# Mutating a nanobody against Cupin from Turicibacter

Target, Cupin from Turicibacter: MSEQNQFYKLKSLNEAQRVIASNSKFRTVYFKFDVGRGLPKHSHNGYATIYVIKGEIGMSFSDGQSYELLTGDFLSFDARVEHDVLATLESEILVTISESLD

Starting nanobody, with residues numbered sequentially along the chain: QVQLQESGGGLEQAGDSLRLSCAASGLTGSGYAIGWFRQAPGKEREFVAYIWFIGDITYYTNSVKGRFTISRDNAKNTVYLQMNSLKPEDTAVYYCARSARGRASTNADGYLYWGQGTQVTVSS

In silico complex, binder last:
Amino acid sequence: MSEQNQFYKLKSLNEAQRVIASNSKFRTVYFKFDVGRGLPKHSHNGYATIYVIKGEIGMSFSDGQSYELLTGDFLSFDARVEHDVLATLESEILVTISESLD
Amino acid sequence: QVQLQESGGGLEQAGDSLRLSCAASGLTGSGYAIGWFRQAPGKEREFVAYIWFIGDITYYTNSVKGRFTISRDNAKNTVYLQMNSLKPEDTAVYYCARSARGRASTNADGYLYWGQGTQVTVSS
Repeated sequence: MSEQNQFYKLKSLNEAQRVIASNSKFRTVYFKFDVGRGLPKHSHNGYATIYVIKGEIGMSFSDGQSYELLTGDFLSFDARVEHDVLATLESEILVTISESLD
Repeated sequence: QVQLQESGGGLEQAGDSLRLSCAASGLTGSGYAIGWFRQAPGKEREFVAYIWFIGDITYYTNSVKGRFTISRDNAKNTVYLQMNSLKPEDTAVYYCARSARGRASTNADGYLYWGQGTQVTVSS
């Protein structure tokens, strides 16, 4: 049943985290972060995107790149480069992660 | 108009400390980072460190980690580079620069506004 279409009204979610898509090719997760929360330094053997539904997110990559993402911003990135995600305001984001490249 | 002015350069002996300042006018706040670069005679301009105006995001080149500290005073629109344990190879003109909106990196081409530079000379 995980292969059926799934519809979400994101504005209606009242959860800090929810997998909203999961299949053999990618996974999309909704996150809501209070200020100072986020995803600690990590990597994934694949590619990812972050879309900021609302708020302000700082991202730092181990190669010296960093970004400040505001409401409506979208970043596509190589998740194999170690990175972290930090909410600098209360934020809601969508993260899509490709399947592992192995 | 964004303008950047470095100050605090000078002649020091190896092992000494020196603090550089980068005064920014015109544009401050979130969405921008200030970076320090340096250029020794006959060499390309190289990255030293950056700091964002908002948050605790900093980054340093490996050769200065543990010796240099970048910091800011938002009330004065000023970024500082505290340089401790100076070495002769730190001799260079030091430039501050402001990033493009929303991103910072170690590449100079990602920085849109530059100061005039301040000379730091470290004798052995």

Every structure and binding outcome here comes from computation, and none has been measured.

## Design 1: tyrosine 32 to lysine, tyrosine 50 to phenylalanine

Would you keep this variant or drop it?

Prediction: Drop it; binding suffers. In the starting binder, Tyr32 in CDR1 has no steady contact, while Tyr50 in CDR2 hydrogen-bonds to the target's Ser66 and Gly64 backbone. Phenylalanine lacks the hydroxyl for those bonds, a plausible cause. However, the variant cannot be placed reliably on the target, and either mutation could contribute.

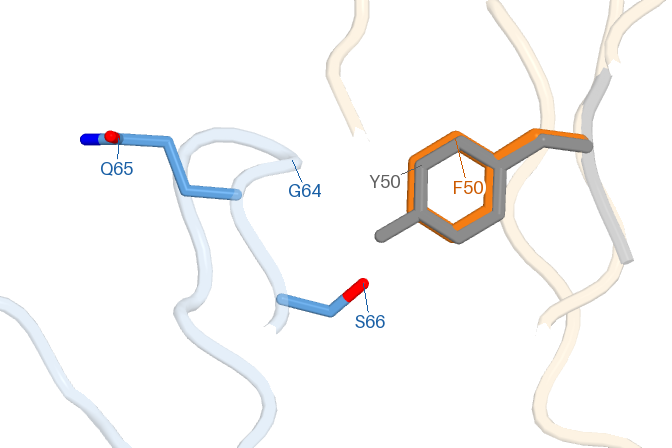
Tyrosine 50 to phenylalanine, overlaid on the earlier pose by target Gly64, Gln65 and Ser66, with the old side chain gray, the new orange and the target blue. Only one of the repeated predictions is pictured each time, with dashes for its possible hydrogen bonds; only those that persist from model to model count as bonds in the text.

## Design 2: glycine 31 to leucine, tyrosine 59 to proline

Is the binder improved by these two mutations?

Prediction: It appears not; binding worsens. The backbone of Gly31 in CDR1 hydrogen-bonds to target Glu68. Tyr59 in CDR2 bonds to the target's Ser62 backbone and rests against Asp63 and Gly64. Leucine adds bulk, and proline removes the ring and constrains the backbone, but with no dependable pose their effects remain uncertain.

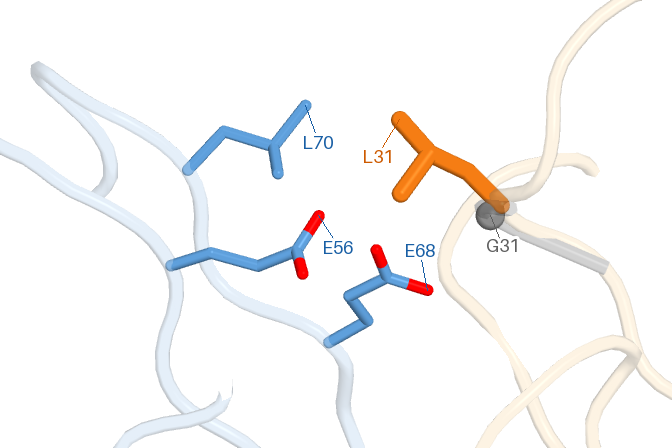
Glycine 31 to leucine, overlaid on the earlier pose near target Glu56, Glu68 and Leu70.

## Design 3: tyrosine 32 to aspartate

Is aspartate at binder position 32 tolerated without loss of affinity?

Prediction: Yes, with affinity about unchanged. Neither residue holds steady contact with the target. Elsewhere, the hydrogen bonds from binder Gly31 to target Glu68 and from binder Trp52 to target Ser66 disappear, while new packing around target Gly58 and Met59 may compensate. The starting binder remains the best design so far.

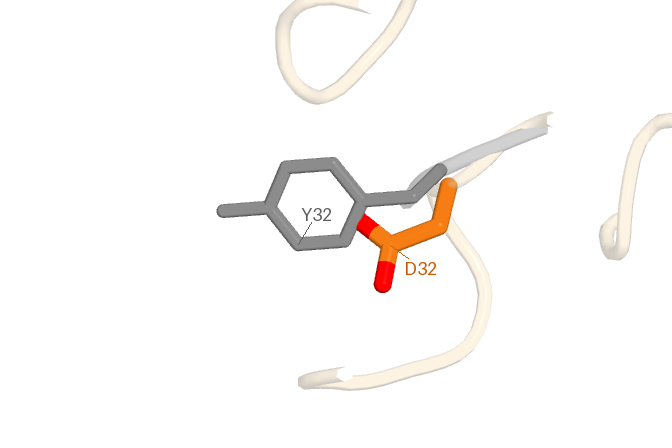
Tyrosine 32 to aspartate, with the old binder overlaid on the new pose and no target residue close enough to draw.

## Design 4: isoleucine 54 to arginine

Should this CDR2 mutation go into the affinity-maturation round?

Prediction: Yes; it seems to boost binding greatly. Neither side chain makes steady contact here, so the contacts do not explain the gain. A positive charge may suit the nearby acidic target residue Glu56. This becomes the best design so far, and Arg54 is carried forward.

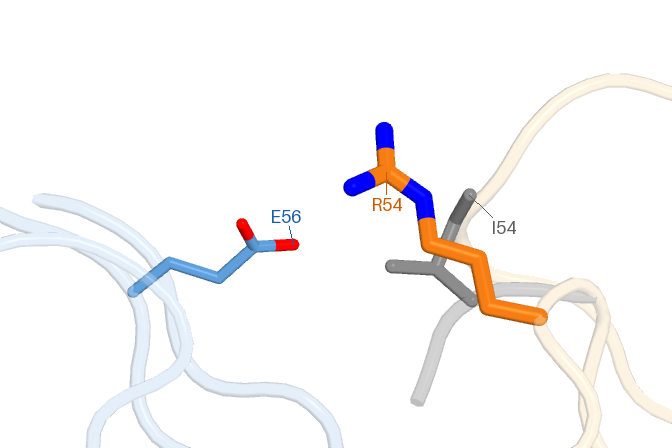
Isoleucine 54 to arginine, near target Glu56.

## Design 5: tyrosine 50 to phenylalanine, arginine 103 to tryptophan

Would you keep this pair or drop it?

Prediction: Drop it; binding suffers badly. Binder Tyr50 loses the hydroxyl that bonds to target Gly64 and Ser66. In CDR3, the flexible, charged Arg103, which lies against target Tyr67, gives way to a bulky neutral ring. No reliable pose emerges, and the two effects cannot be separated.

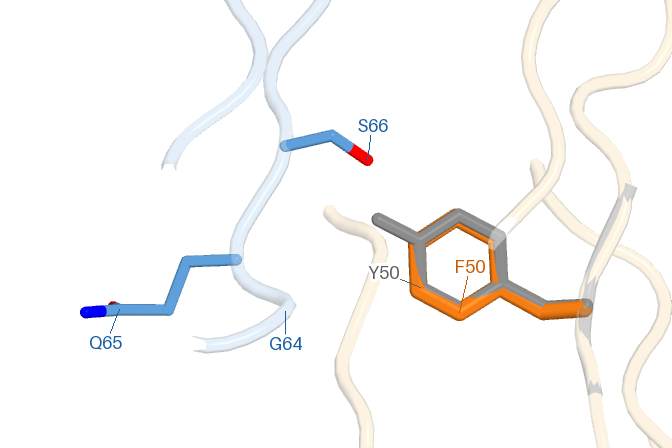
Tyrosine 50 to phenylalanine, overlaid on the earlier pose by target Gly64, Gln65 and Ser66.

## Design 6: tyrosine 50 to histidine

Is the binder improved by histidine at position 50?

Prediction: It appears not; binding worsens sharply. Histidine keeps a hydrogen bond to target Ser66, but loses the bond to Gly64 and the packing against both. New contacts elsewhere, including a salt bridge from binder Arg101 to target Asp73, do not make up for it. This lone mutation suggests that the site needs tyrosine's reach as well as its polarity.

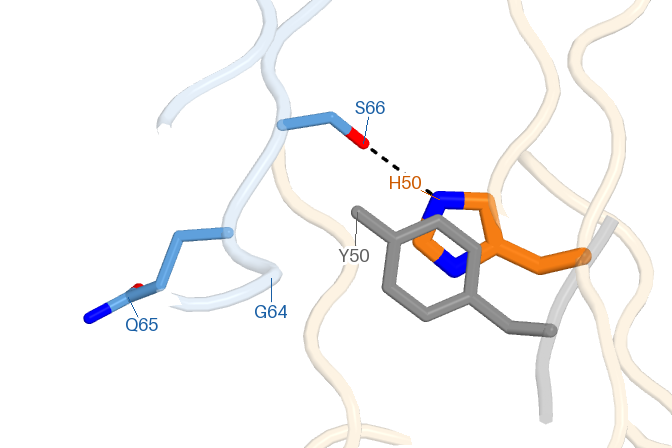
Tyrosine 50 to histidine, beside target Gly64, Gln65 and Ser66.

## Design 7: glycine 31 to proline, glycine 102 to leucine

Are these mutations tolerated without loss of affinity?

Prediction: No, much affinity is lost. Both binder glycines hydrogen-bond to target Glu68, with Gly102 in CDR3 doing so backbone to backbone. Replacing them restricts the loops and adds bulk, which may disturb this close approach. The variant's pose is too uncertain to confirm that.

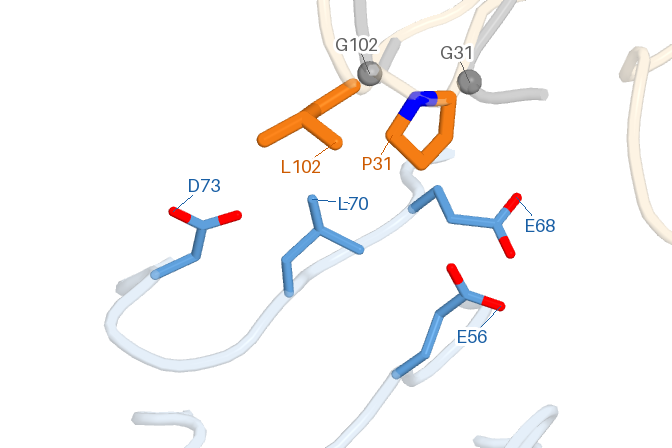
Glycine 102 to leucine and glycine 31 to proline, with target Glu56, Glu68, Leu70 and Asp73.

## Design 8: serine 30 to arginine, glycine 55 to leucine

Should this pair go into the affinity-maturation round?

Prediction: Yes; it seems to boost binding. Ser30 in CDR1 only grazes target Glu68, whereas the longer, positive arginine forms a salt bridge with Glu56. Gly55 in CDR2 has no steady contact, whereas leucine settles against target Gly58 and Glu68. Either or both could supply the gain, and both join Arg54 in the best design so far.

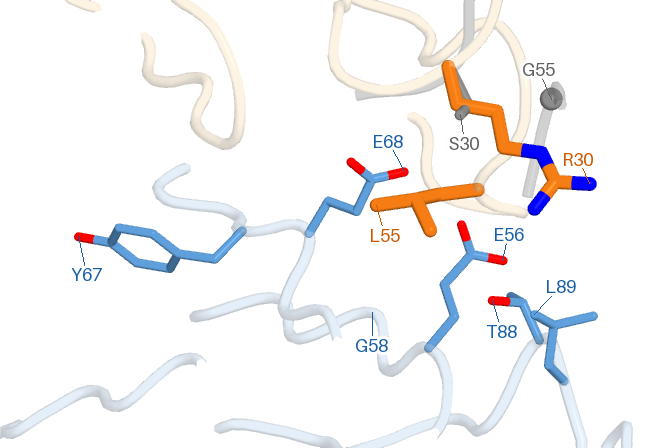
Glycine 55 to leucine and serine 30 to arginine, with the old binder overlaid on the new pose, near target Glu56, Gly58 and Glu68.

## Design 9: aspartate 56 to serine, isoleucine 57 to methionine

Would you keep these CDR2 mutations or drop them?

Prediction: Either way; binding hardly shifts. Binder position 56 makes no steady contact in either form. Met57 keeps isoleucine's packing against target Gly58, Ser60 and Ser66 and adds Met59, while binder Leu55 trades target Gly58 for Thr88. One nonpolar side chain seems to serve much like the other, and neither mutation is carried forward.

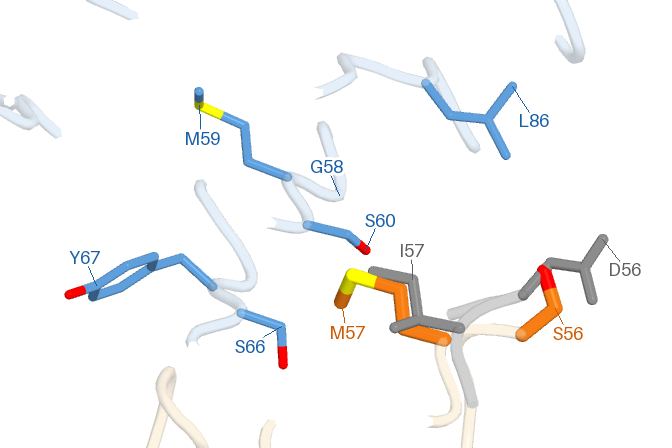
Isoleucine 57 to methionine and aspartate 56 to serine, near target Gly58, Met59, Ser60 and Ser66.

## Design 10: glycine 31 to isoleucine, glycine 102 to asparagine

Is the binder improved by replacing these glycines?

Prediction: It appears not; binding worsens greatly. Asn102 keeps the backbone bond to target Glu68 and adds further contact there, while Ile31 loses glycine's light touch on that residue. Binder Tyr50, Trp52 and Ile57 all lose contacts with target Ser66. The larger side chains may improve one spot while unseating CDR2.

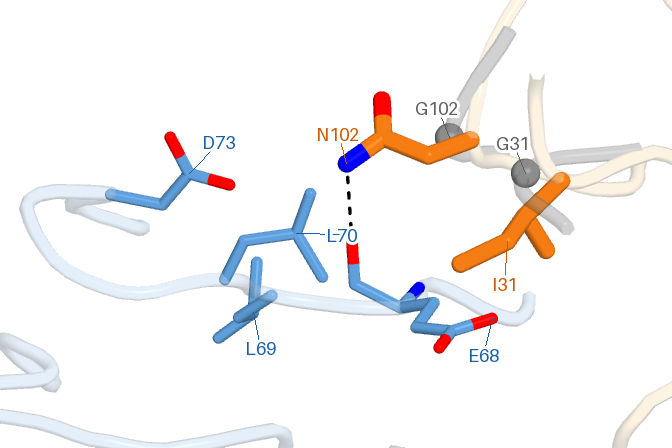
Glycine 102 to asparagine and glycine 31 to isoleucine, with target Glu68, Leu69, Leu70 and Asp73.

## Design 11: tryptophan 52 to phenylalanine

Is this CDR2 mutation tolerated without loss of affinity?

Prediction: No, affinity falls steeply. Phenylalanine still lies along target Ser66, Tyr67 and Glu68, but lacks tryptophan's ring NH and loses the Ser66 hydrogen bond. Binder Tyr50 and Ser105 also lose packing. Since design 3 loses the same bond without a predicted penalty, ring size probably matters too.

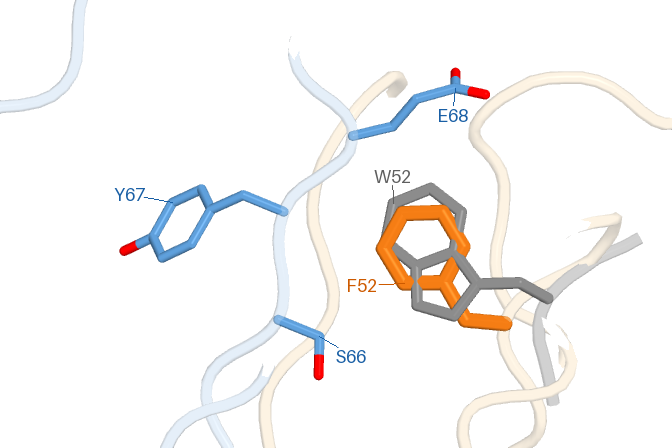
Tryptophan 52 to phenylalanine, against target Ser66, Tyr67 and Glu68.

## Design 12: arginine 30 to lysine, alanine 104 to leucine

Should these mutations go into the affinity-maturation round?

Prediction: No; they seem to undermine binding severely. Lysine retains the charge that binder Arg30 offers target Glu56, though with less reach. Ala104 in CDR3 bonds backbone to backbone with target Ser66, where leucine may not fit. The variant has no trustworthy pose to distinguish these explanations.

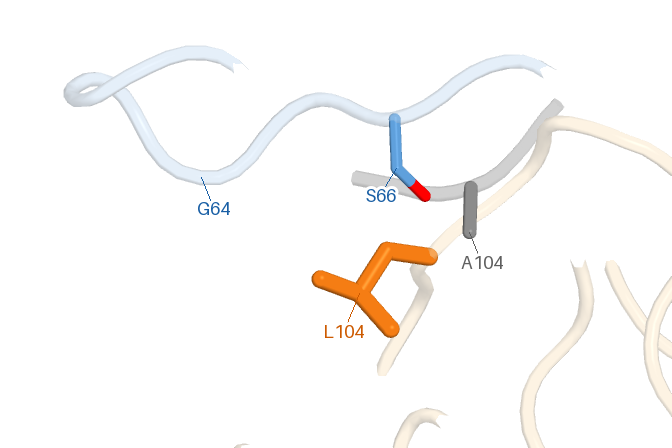
Alanine 104 to leucine, near target Gly64 and Ser66.

## Design 13: arginine 30 to leucine, serine 105 to arginine

Would you keep this variant or drop it?

Prediction: Drop it; binding suffers heavily. Uncharged Leu30 forfeits the binder's salt bridge to target Glu56. In CDR3, Ser105 rests against target Gln65, while the longer arginine only brushes it and its neighbours. Both positions lose contact, so either could be responsible.

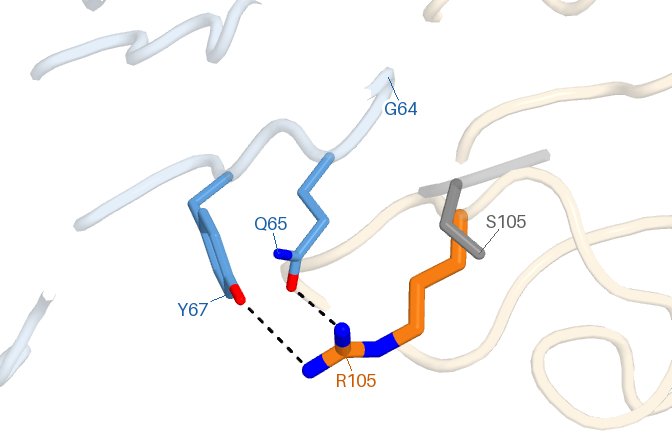
Serine 105 to arginine, near target Gly64, Gln65 and Tyr67.

## Design 14: serine 105 to aspartate

Is the binder improved by aspartate at position 105?

Prediction: It appears not; little changes. Aspartate packs against target Gln65 as serine does, suggesting that this spot accepts a short side chain even when it is negative. The best design so far keeps Ser105.

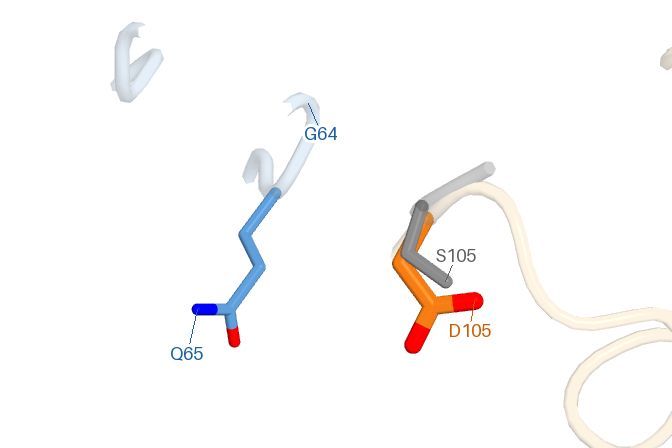
Serine 105 to aspartate, beside target Gly64 and Gln65.

## Design 15: glycine 31 to alanine, phenylalanine 53 to tryptophan

Are these mutations tolerated without loss of affinity?

Prediction: Yes, and affinity even improves. Where binder Gly31 now only skims target Glu68, alanine packs against it and makes a backbone hydrogen bond. Position 53 in CDR2 has no steady contact with either ring. Binder Arg30 also gains packing on target Leu70, and binder Arg101 forms a salt bridge with target Asp73.

A methyl group may be a snug fit at position 31, although Trp53 could help indirectly. Both mutations enter the best design so far.

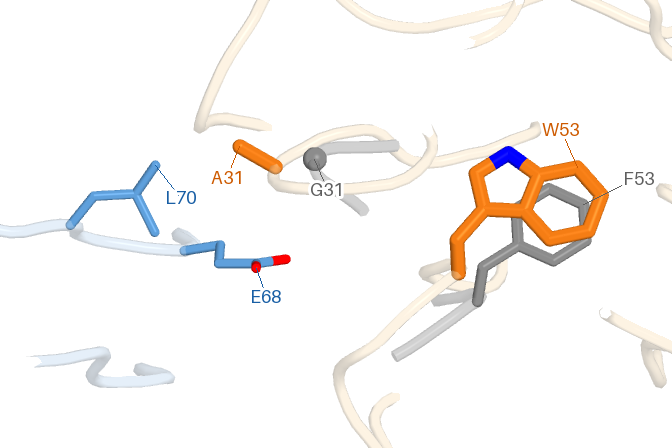
Glycine 31 to alanine and phenylalanine 53 to tryptophan, with target Glu68 and Leu70.

## Design 16: tyrosine 32 to histidine, glycine 102 to tryptophan

Should this pair go into the affinity-maturation round?

Prediction: No; it seems to undermine binding. Binder Trp102 keeps the backbone bond to target Glu68 and packs against Glu68 and Leu70, while His32 loses tyrosine's faint contact with Glu68. Meanwhile, binder Ala31 loses its hold on target Glu68, and binder Arg30 leaves target Leu70. The large ring may be displacing CDR1, though His32 could contribute.

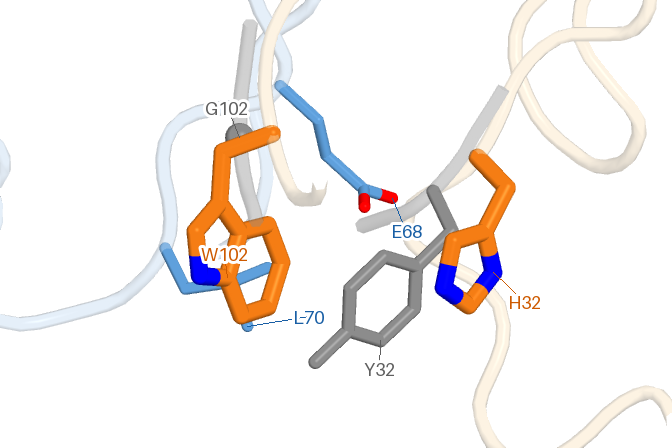
Glycine 102 to tryptophan and tyrosine 32 to histidine, with target Glu68 and Leu70.

## Design 17: tyrosine 50 to phenylalanine, serine 105 to asparagine

Would you keep these mutations or drop them?

Prediction: Drop them; binding suffers greatly. Binder Asn105 preserves the packing against target Gln65. Binder Phe50 still touches target Ser66, but loses both hydrogen bonds and its packing on Gly64. The missing hydroxyl is the likelier cause, although this pair does not isolate it.

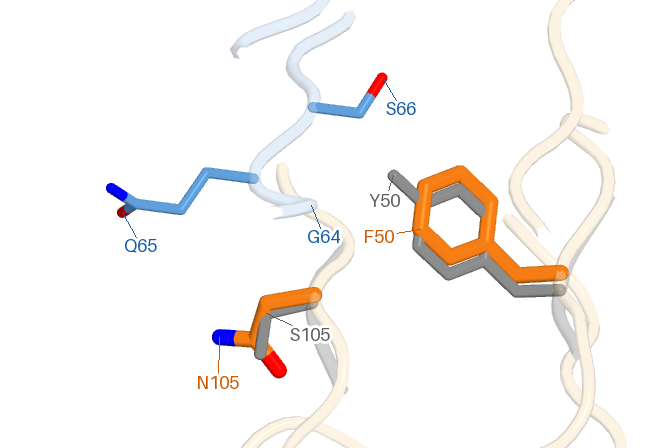
Tyrosine 50 to phenylalanine and serine 105 to asparagine, with target Gly64, Gln65 and Ser66.

## The final design

Design 15 is the best overall, with a confidently modelled interface and far better predicted binding than the start. It carries serine 30 to arginine, glycine 31 to alanine, phenylalanine 53 to tryptophan, isoleucine 54 to arginine and glycine 55 to leucine.

Final sequence: QVQLQESGGGLEQAGDSLRLSCAASGLTGRAYAIGWFRQAPGKEREFVAYIWWRLDITYYTNSVKGRFTISRDNAKNTVYLQMNSLKPEDTAVYYCARSARGRASTNADGYLYWGQGTQVTVSS

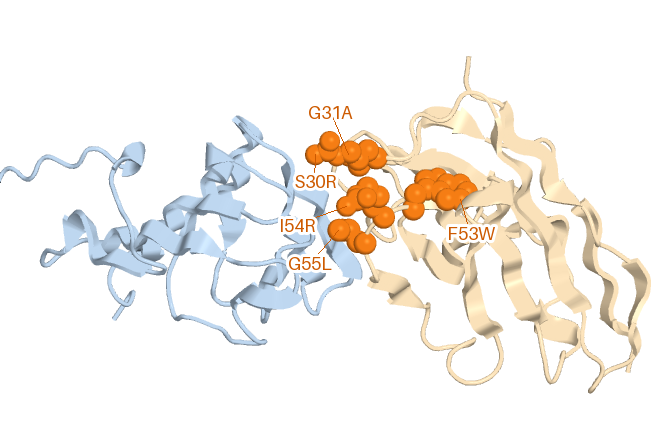
The final complex, with the target pale blue, the binder pale orange and the mutated side chains as orange spheres.

## What this target wants from a binder

The predictions favor a close fit along the target strand from Gly64 to Glu68. Binder Tyr50 and Trp52 supply large rings that both pack and hydrogen-bond, while Gly102 and Ala104 pair with the strand's backbone. Leu55, Ile57, Tyr59, Arg103 and a short side chain at 105 add packing around them.

They also favor positive charges facing the target's acidic residues. In the final model, binder Arg30 pairs with target Glu56, binder Arg54 with target Glu56 and Glu68, and binder Arg101 with target Asp73.

Avoid shrinking binder Tyr50 or Trp52, or removing their polar groups. Keep position 31 small, as alanine or glycine, and be wary of bulk at 102 and 104, though that evidence comes only from paired mutations. Extra contacts at one position are of little predicted value when they loosen the rest of the interface.